# Editing a minibinder against a bacterial PhoU domain-containing protein

The starting design is a 71-residue helical minibinder that sits against a mostly helical site on its target, a bacterial PhoU domain-containing protein.

Target sequence: MTQITVNQKSFKSETTEFAKEATLNEVLDLILDEVGENEIITNIQINGQDIAIDEEEKYLAGQFQDYDKIDFTLQSSLELAYEALESCNSYIDVVIEKIQLMSDLYQSNKAGEANEIFGEVIEIMDLFVQLISKITKTIRTHLGEAFQKSNTIQKLEIHLLSVLKALVPAKEKDDIIMLCDLLEYELVDNLTQWKIKAIPELKNQKQA

Starting binder: MSKKKEMSYVKKMMYNVLKKLYGGDEEEEEERRKEFLEALKKDNISDEDFQELILFLKREIIQYLKPESRK

The binder's second helix lies along target Tyr91, Leu127 and Leu131. Its fourth helix covers target Val129, Leu161 and Leu164, flanked by salt bridges. All structures and effects described here are computed, not measured. Each variant is compared with the incumbent, the best design so far.

## Variant 1

Q: Does K4Y + K58Q compromise predicted binding?

A: No, it strengthens it, and this variant becomes the incumbent. Binder Lys4 hardly reaches the target, whereas Tyr4 rests on target Ile53 and Asp54. Binder Gln58 trades a salt bridge with target Glu157 for a hydrogen bond to its backbone, staying against Leu160, Leu161 and Leu164. Either edit could be responsible.

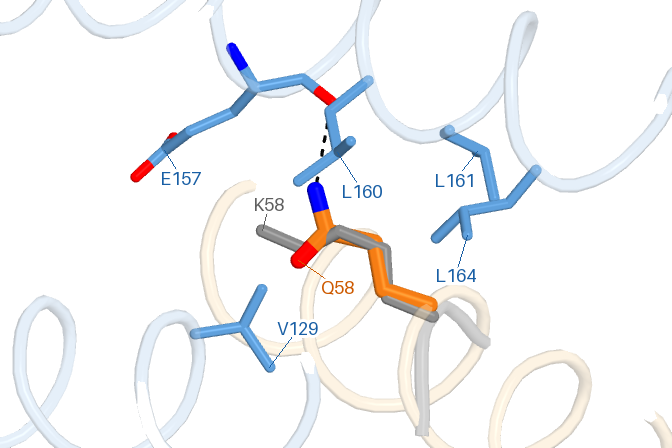
K58Q beside target Glu157, Leu160, Leu161 and Leu164, with the old side chain gray, the new one orange and target residues blue. Dashes in these pictures mark polar contacts in a single prediction; some don't hold up in repeat predictions, and the text doesn't count them.

## Variant 2

Q: Does I61M leave predicted binding better or worse than the incumbent's?

A: Neither; it looks about equal, so the edit is dropped. Methionine touches target Leu164 and Lys165 just as isoleucine does, suggesting that either hydrophobic shape serves.

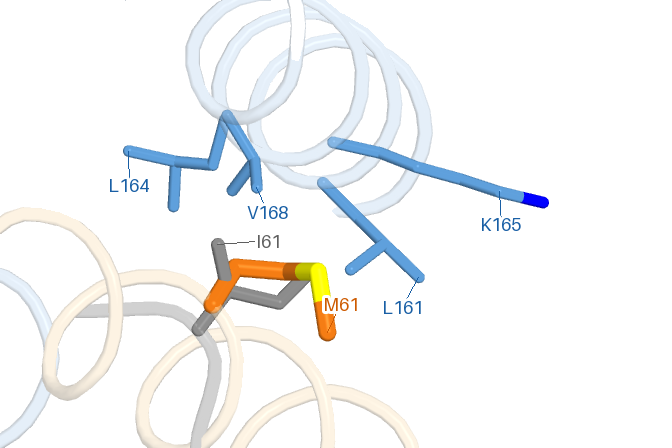
I61M beside target Leu164 and Lys165.

## Variant 3

Q: Is Q58L + E68M predicted to bind worse than the incumbent?

A: Yes, worse, and both edits are discarded. Binder Leu58 stays among hydrophobic residues but cannot hydrogen-bond to the backbone of target Glu157. Binder Met68 removes a like-charge pairing with target Glu123 and reaches Lys171 and Glu172. The missing hydrogen bond may matter, though the edits are not separated.

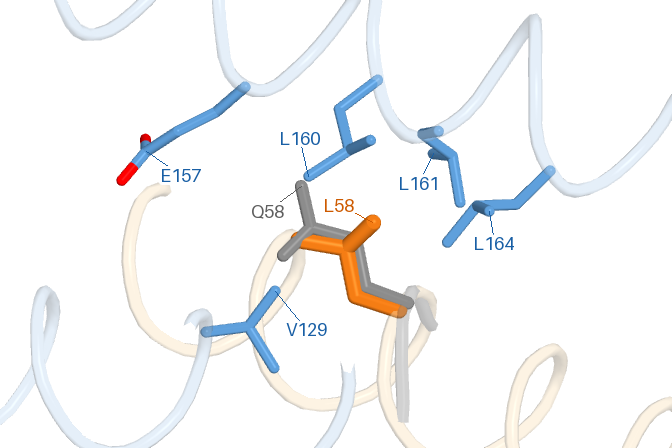
Q58L among target Val129, Glu157, Leu160, Leu161 and Leu164.

## Variant 4

Q: Does M14I weaken modelled binding?

A: No, it is intact, and the incumbent stays. Binder Ile14 keeps target Tyr91 and Leu127, exchanging Ile124 and Phe128 for Leu131. This hydrophobic patch seems to accept either side chain.

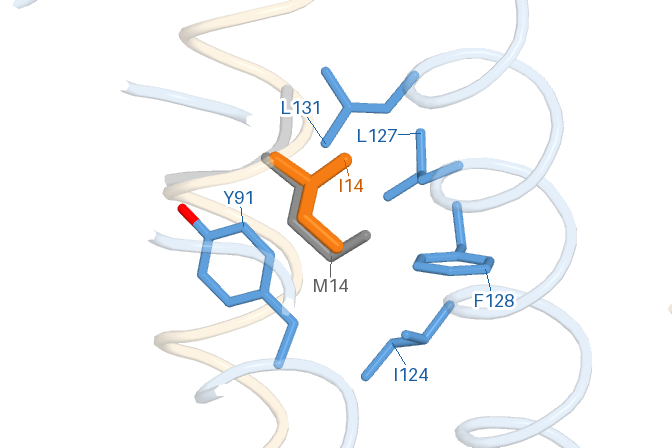
M14I among target Tyr91, Ile124, Leu127, Phe128 and Leu131.

## Variant 5

Q: Is binding expected to be better or worse with Y4F + I62A + R70L?

A: Far worse, so none is kept. The variant has no reliable placement, leaving its contacts unknown. In the incumbent, Tyr4 meets target Ile53 and Asp54, Ile62 meets Asp126 and Leu164, and Arg70 meets Lys171. Shrinking isoleucine to alanine could leave a gap, but that is only an inference.

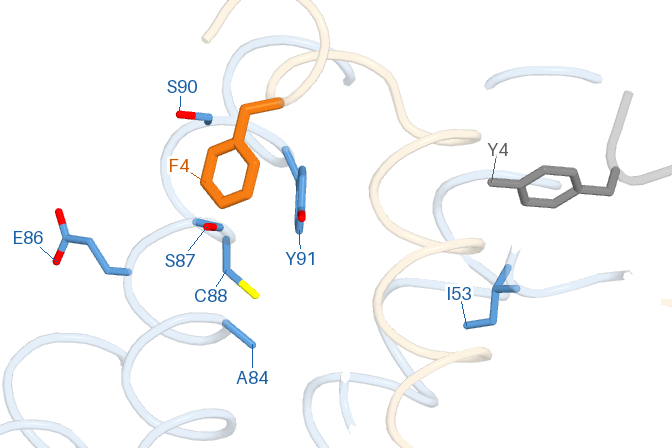
Y4F near target Ile53 and Tyr91, with the variant laid onto the earlier design's pose.

## Variant 6

Q: Is L57I + R59K + R70L a poorer predicted binder than the incumbent?

A: Yes, and it is set aside. Binder Lys59 keeps target Gln130 but loses arginine's salt bridge to Asp126. Binder positions 57 and 70 still touch target Leu161 and Lys171, respectively. The lost bridge is the visible difference, but not an established cause.

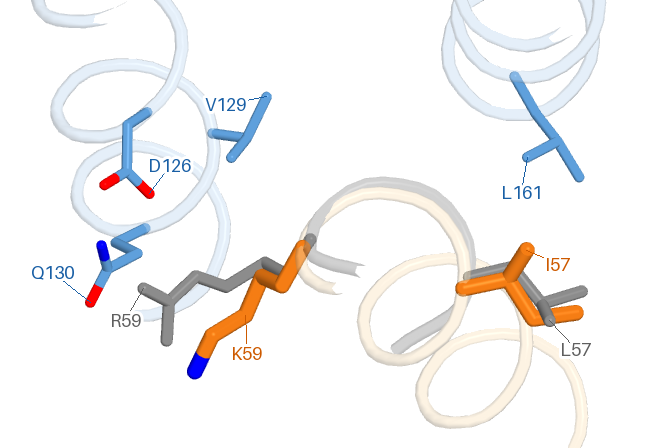
R59K and L57I beside target Asp126, Gln130 and Leu161.

## Variant 7

Q: Does K11Q compromise predicted binding?

A: It doesn't; it improves it, giving a new incumbent. Binder Gln11 gives up the salt bridge to target Glu123 but stays against Ile124 and Leu127, while binder Lys66 picks up a bridge to Glu123. A neutral side chain may sit more comfortably beside these hydrophobic residues.

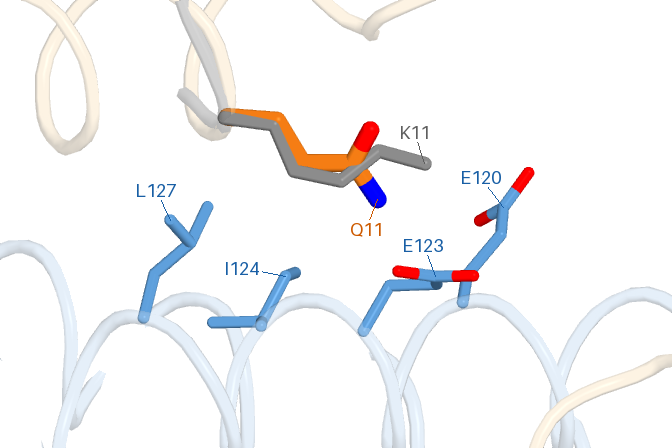
K11Q beside target Glu123, Ile124 and Leu127.

## Variant 8

Q: Does V10T make modelled binding better or worse?

A: Neither, and valine stays. Threonine has a similar branched shape and touches the same target residue, Val94, apparently tolerating the added hydroxyl.

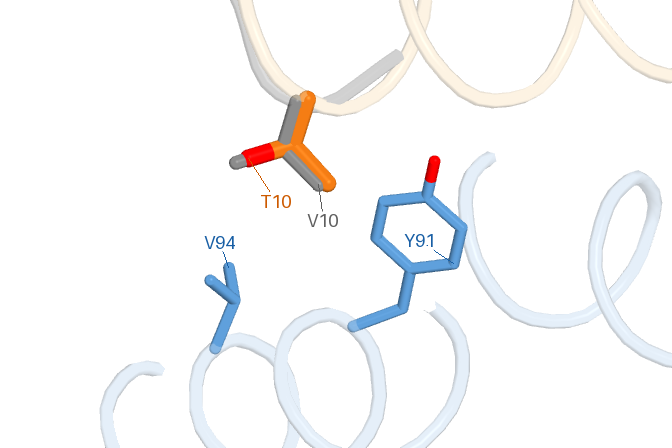
V10T beside target Tyr91 and Val94.

## Variant 9

Q: Is Y15H + L18Y + R70L expected to bind worse than the incumbent?

A: Yes, worse, so the incumbent holds. Binder His15 only grazes target Leu127, which tyrosine lay against. Binder Tyr18 leaves target Gln130 and Leu131 for Lys134. Binder Leu70 reaches target Phe118, where arginine had no stable partner. Looser packing along the second helix may outweigh that addition.

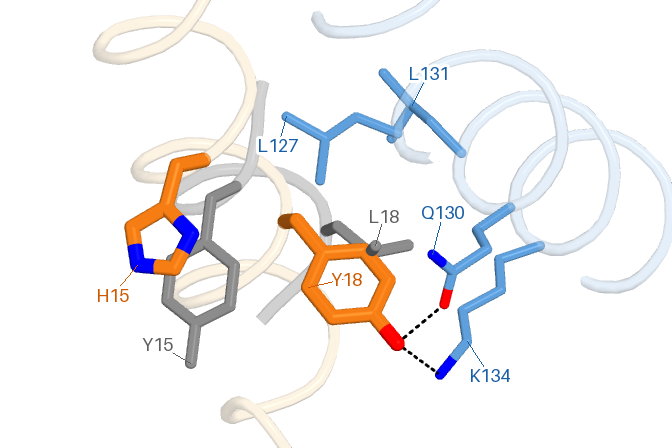
L18Y and Y15H near target Leu127, Gln130, Leu131 and Lys134.

## Variant 10

Q: Does L18S + D47E harm predicted binding?

A: Yes, binding is compromised, and neither edit is kept. Binder Glu47 preserves the salt bridge to target Lys149, but small, polar Ser18 scarcely reaches target Gln130 and Leu131. Losing leucine's hydrophobic bulk is the likelier explanation.

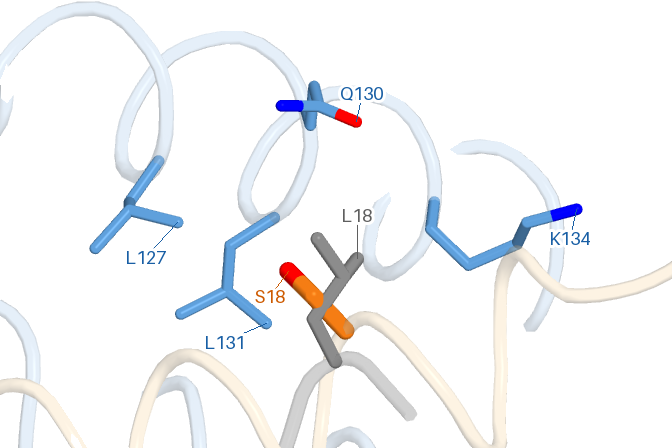
L18S near target Leu127, Gln130 and Leu131.

## Variant 11

Q: Does L18E + K20L + L57I leave predicted binding better or worse?

A: Worse, and the variant is discarded. The binder shifts, and neither Glu18 nor Leu20 holds a lasting contact. Their predecessors touched target Gln130 and Leu131, and Thr42, respectively. Binder Ile57 still meets target Leu161. A charge beside Leu131 may be unwelcome, although the edits cannot be disentangled.

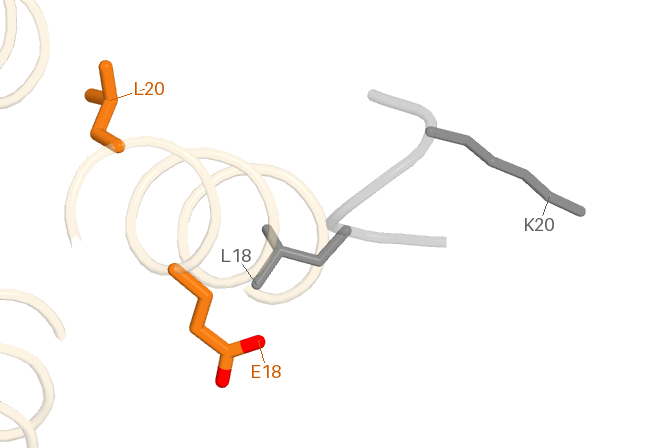
K20L and L18E, with the old binder laid onto the new pose and no target residue close enough to draw.

## Variant 12

Q: Is L55Y worse than the incumbent in modelled binding?

A: No, it's better, and it takes over. Binder Tyr55 keeps target Val129 and Ser133 and adds Gln130, while binder Arg32 gains a hydrogen bond to Ser133. A broad ring with a polar tip plausibly suits this partly polar surface.

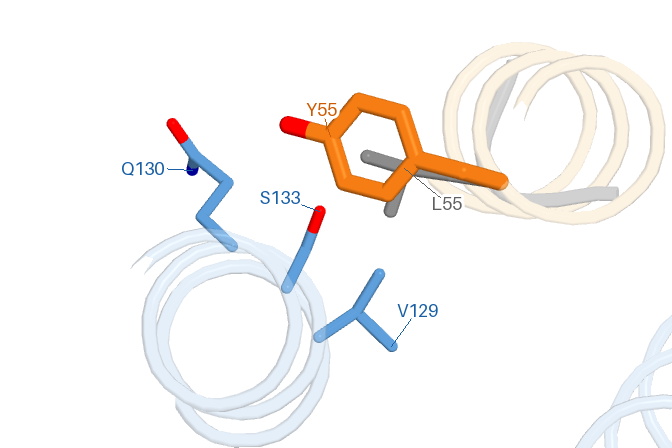
L55Y against target Val129, Gln130 and Ser133.

## Variant 13

Q: Does K20R + Y22P + L57K compromise predicted binding?

A: No, it strengthens it, and all three edits are carried forward. Binder Arg20 keeps target Thr42 and Ile53, adding hydrogen bonds to the backbone of Ile41 and Thr42 and a salt bridge to Glu56. Binder Pro22 meets target Ser77 instead of Lys134, which now hydrogen-bonds to the backbone of binder Leu18 and Leu21. Binder Lys57 retains target Leu161. Arginine's multiple hydrogen-bond donors offer an explanation, but no edit is isolated.

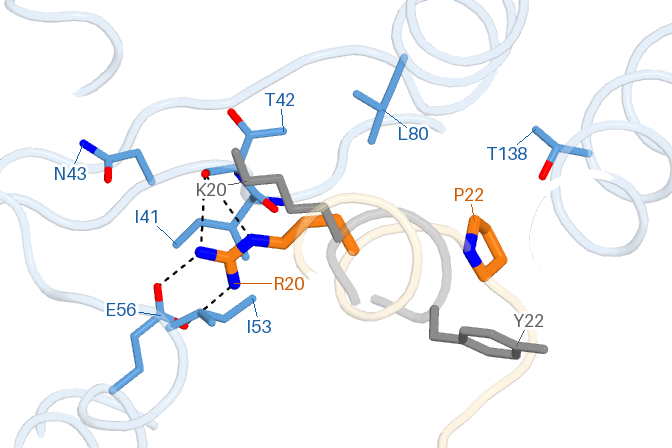
K20R and Y22P near target Ile41, Thr42, Ile53 and Glu56.

## Variant 14

Q: Is binding expected to be better or worse with V17I?

A: Neither; it looks about equal, so valine remains. Binder Ile17 keeps target Ala84 and Leu131 but loses Leu80. The extra carbon seems to buy nothing.

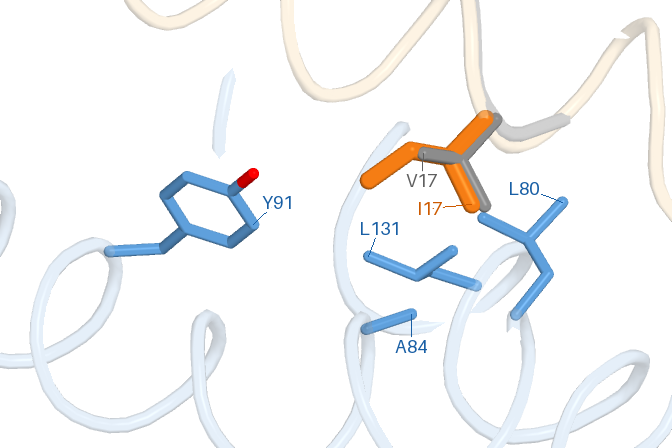
V17I among target Leu80, Ala84 and Leu131.

## Variant 15

Q: Is S2T predicted to bind worse than the incumbent?

A: No, they're comparable, and the edit is dropped. Binder Thr2 hydrogen-bonds to target Glu123, whereas serine has no consistent partner. A bond so near the chain's end may be too exposed to add much.

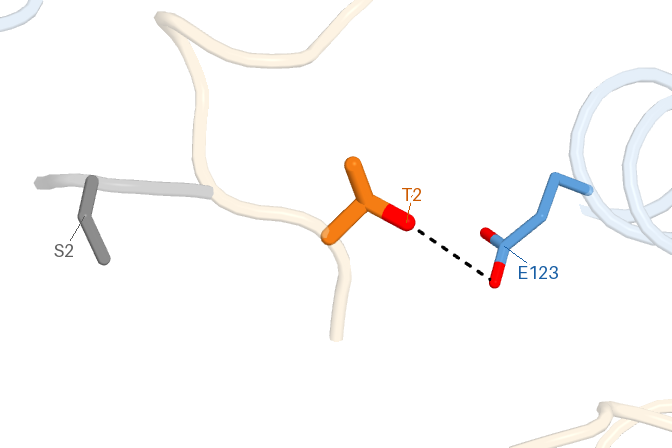
S2T near target Glu123, with the old binder laid onto the new pose.

## Variant 16

Q: Does M1R + V17I weaken modelled binding?

A: No, it is intact, and the incumbent stays. Like methionine, binder Arg1 only brushes the target around Asp54. Binder Ile17 again loses target Leu80 while keeping Ala84 and Leu131, consistent with its neutral result alone.

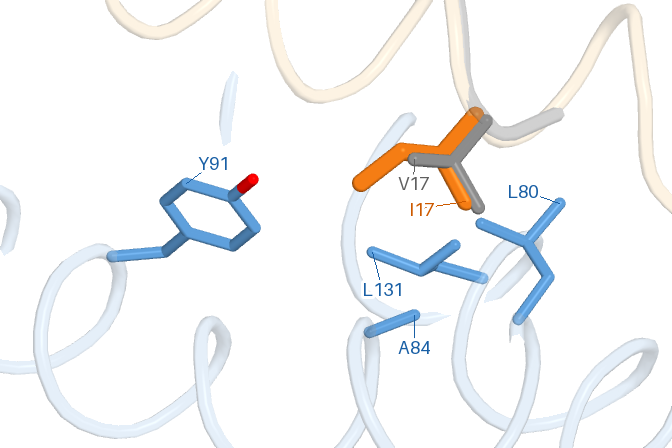
V17I beside target Leu80, Ala84 and Leu131.

## Variant 17

Q: Does E26R + F50L + R59Q leave predicted binding better or worse?

A: Neither, so none is adopted. Binder Gln59 replaces the salt bridge to target Asp126 with a hydrogen bond, while binder Arg26, at a previously marginal position, supplies a new bridge to it. Binder Leu50 largely loses phenylalanine's contact with target Gln154 and Ile158. Gains and losses may cancel.

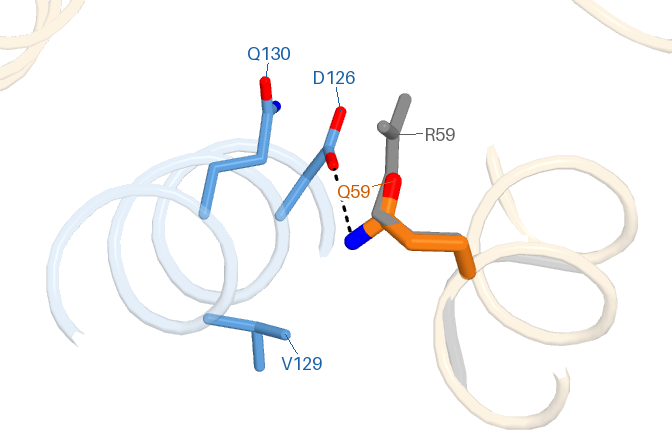
R59Q beside target Asp126, Val129 and Gln130.

## What the predictions favor

The best design is variant 13, carrying K4Y + K11Q + K20R + Y22P + L55Y + L57K + K58Q. It is predicted to bind far better than the start, with a confidently modelled interface.

Final binder: MSKYKEMSYVQKMMYNVLKRLPGGDEEEEEERRKEFLEALKKDNISDEDFQELIYFKQREIIQYLKPESRK

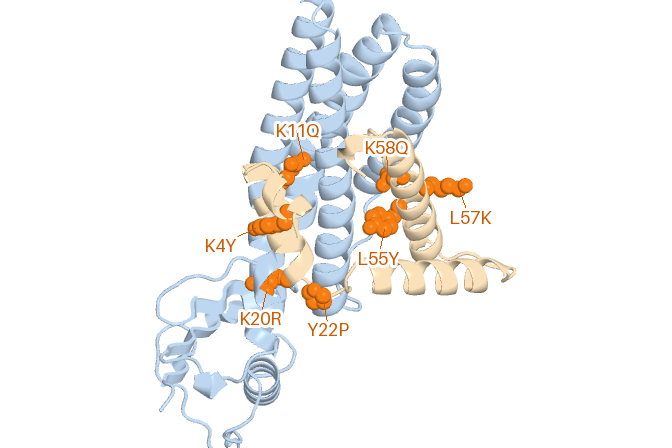
The final complex, with the target pale blue, the binder pale orange and side chains that differ from the start as orange spheres.

The predictions favor two hydrophobic contact strips. Binder Met14, Val17 and Leu18 cover the patch around target Leu127 and Leu131, while binder Ile61, Ile62 and Leu65 cover target Leu164 and its neighbors. Conservative swaps at binder positions 10, 14, 17 and 61 change little.

The clearest single preferences are neutral glutamine at binder position 11, beside target Ile124 and Leu127, and tyrosine at 55, over target Val129, Gln130 and Ser133. Combined edits also support binder Tyr4 against target Ile53, and side chains that hydrogen-bond to target backbone: Arg20 at Ile41 and Thr42, and Gln58 at Glu157. Target Asp126 has a positive partner in the best design, binder Arg59, though other arrangements appear workable.

The predictions argue against replacing binder Leu18 with tyrosine, serine or glutamate, and advise caution with I62A, Q58L, K20L, L57I and R70L. Each appears only in weaker variants, but always alongside other edits. An added hydrogen bond or salt bridge does not by itself promise stronger predicted binding.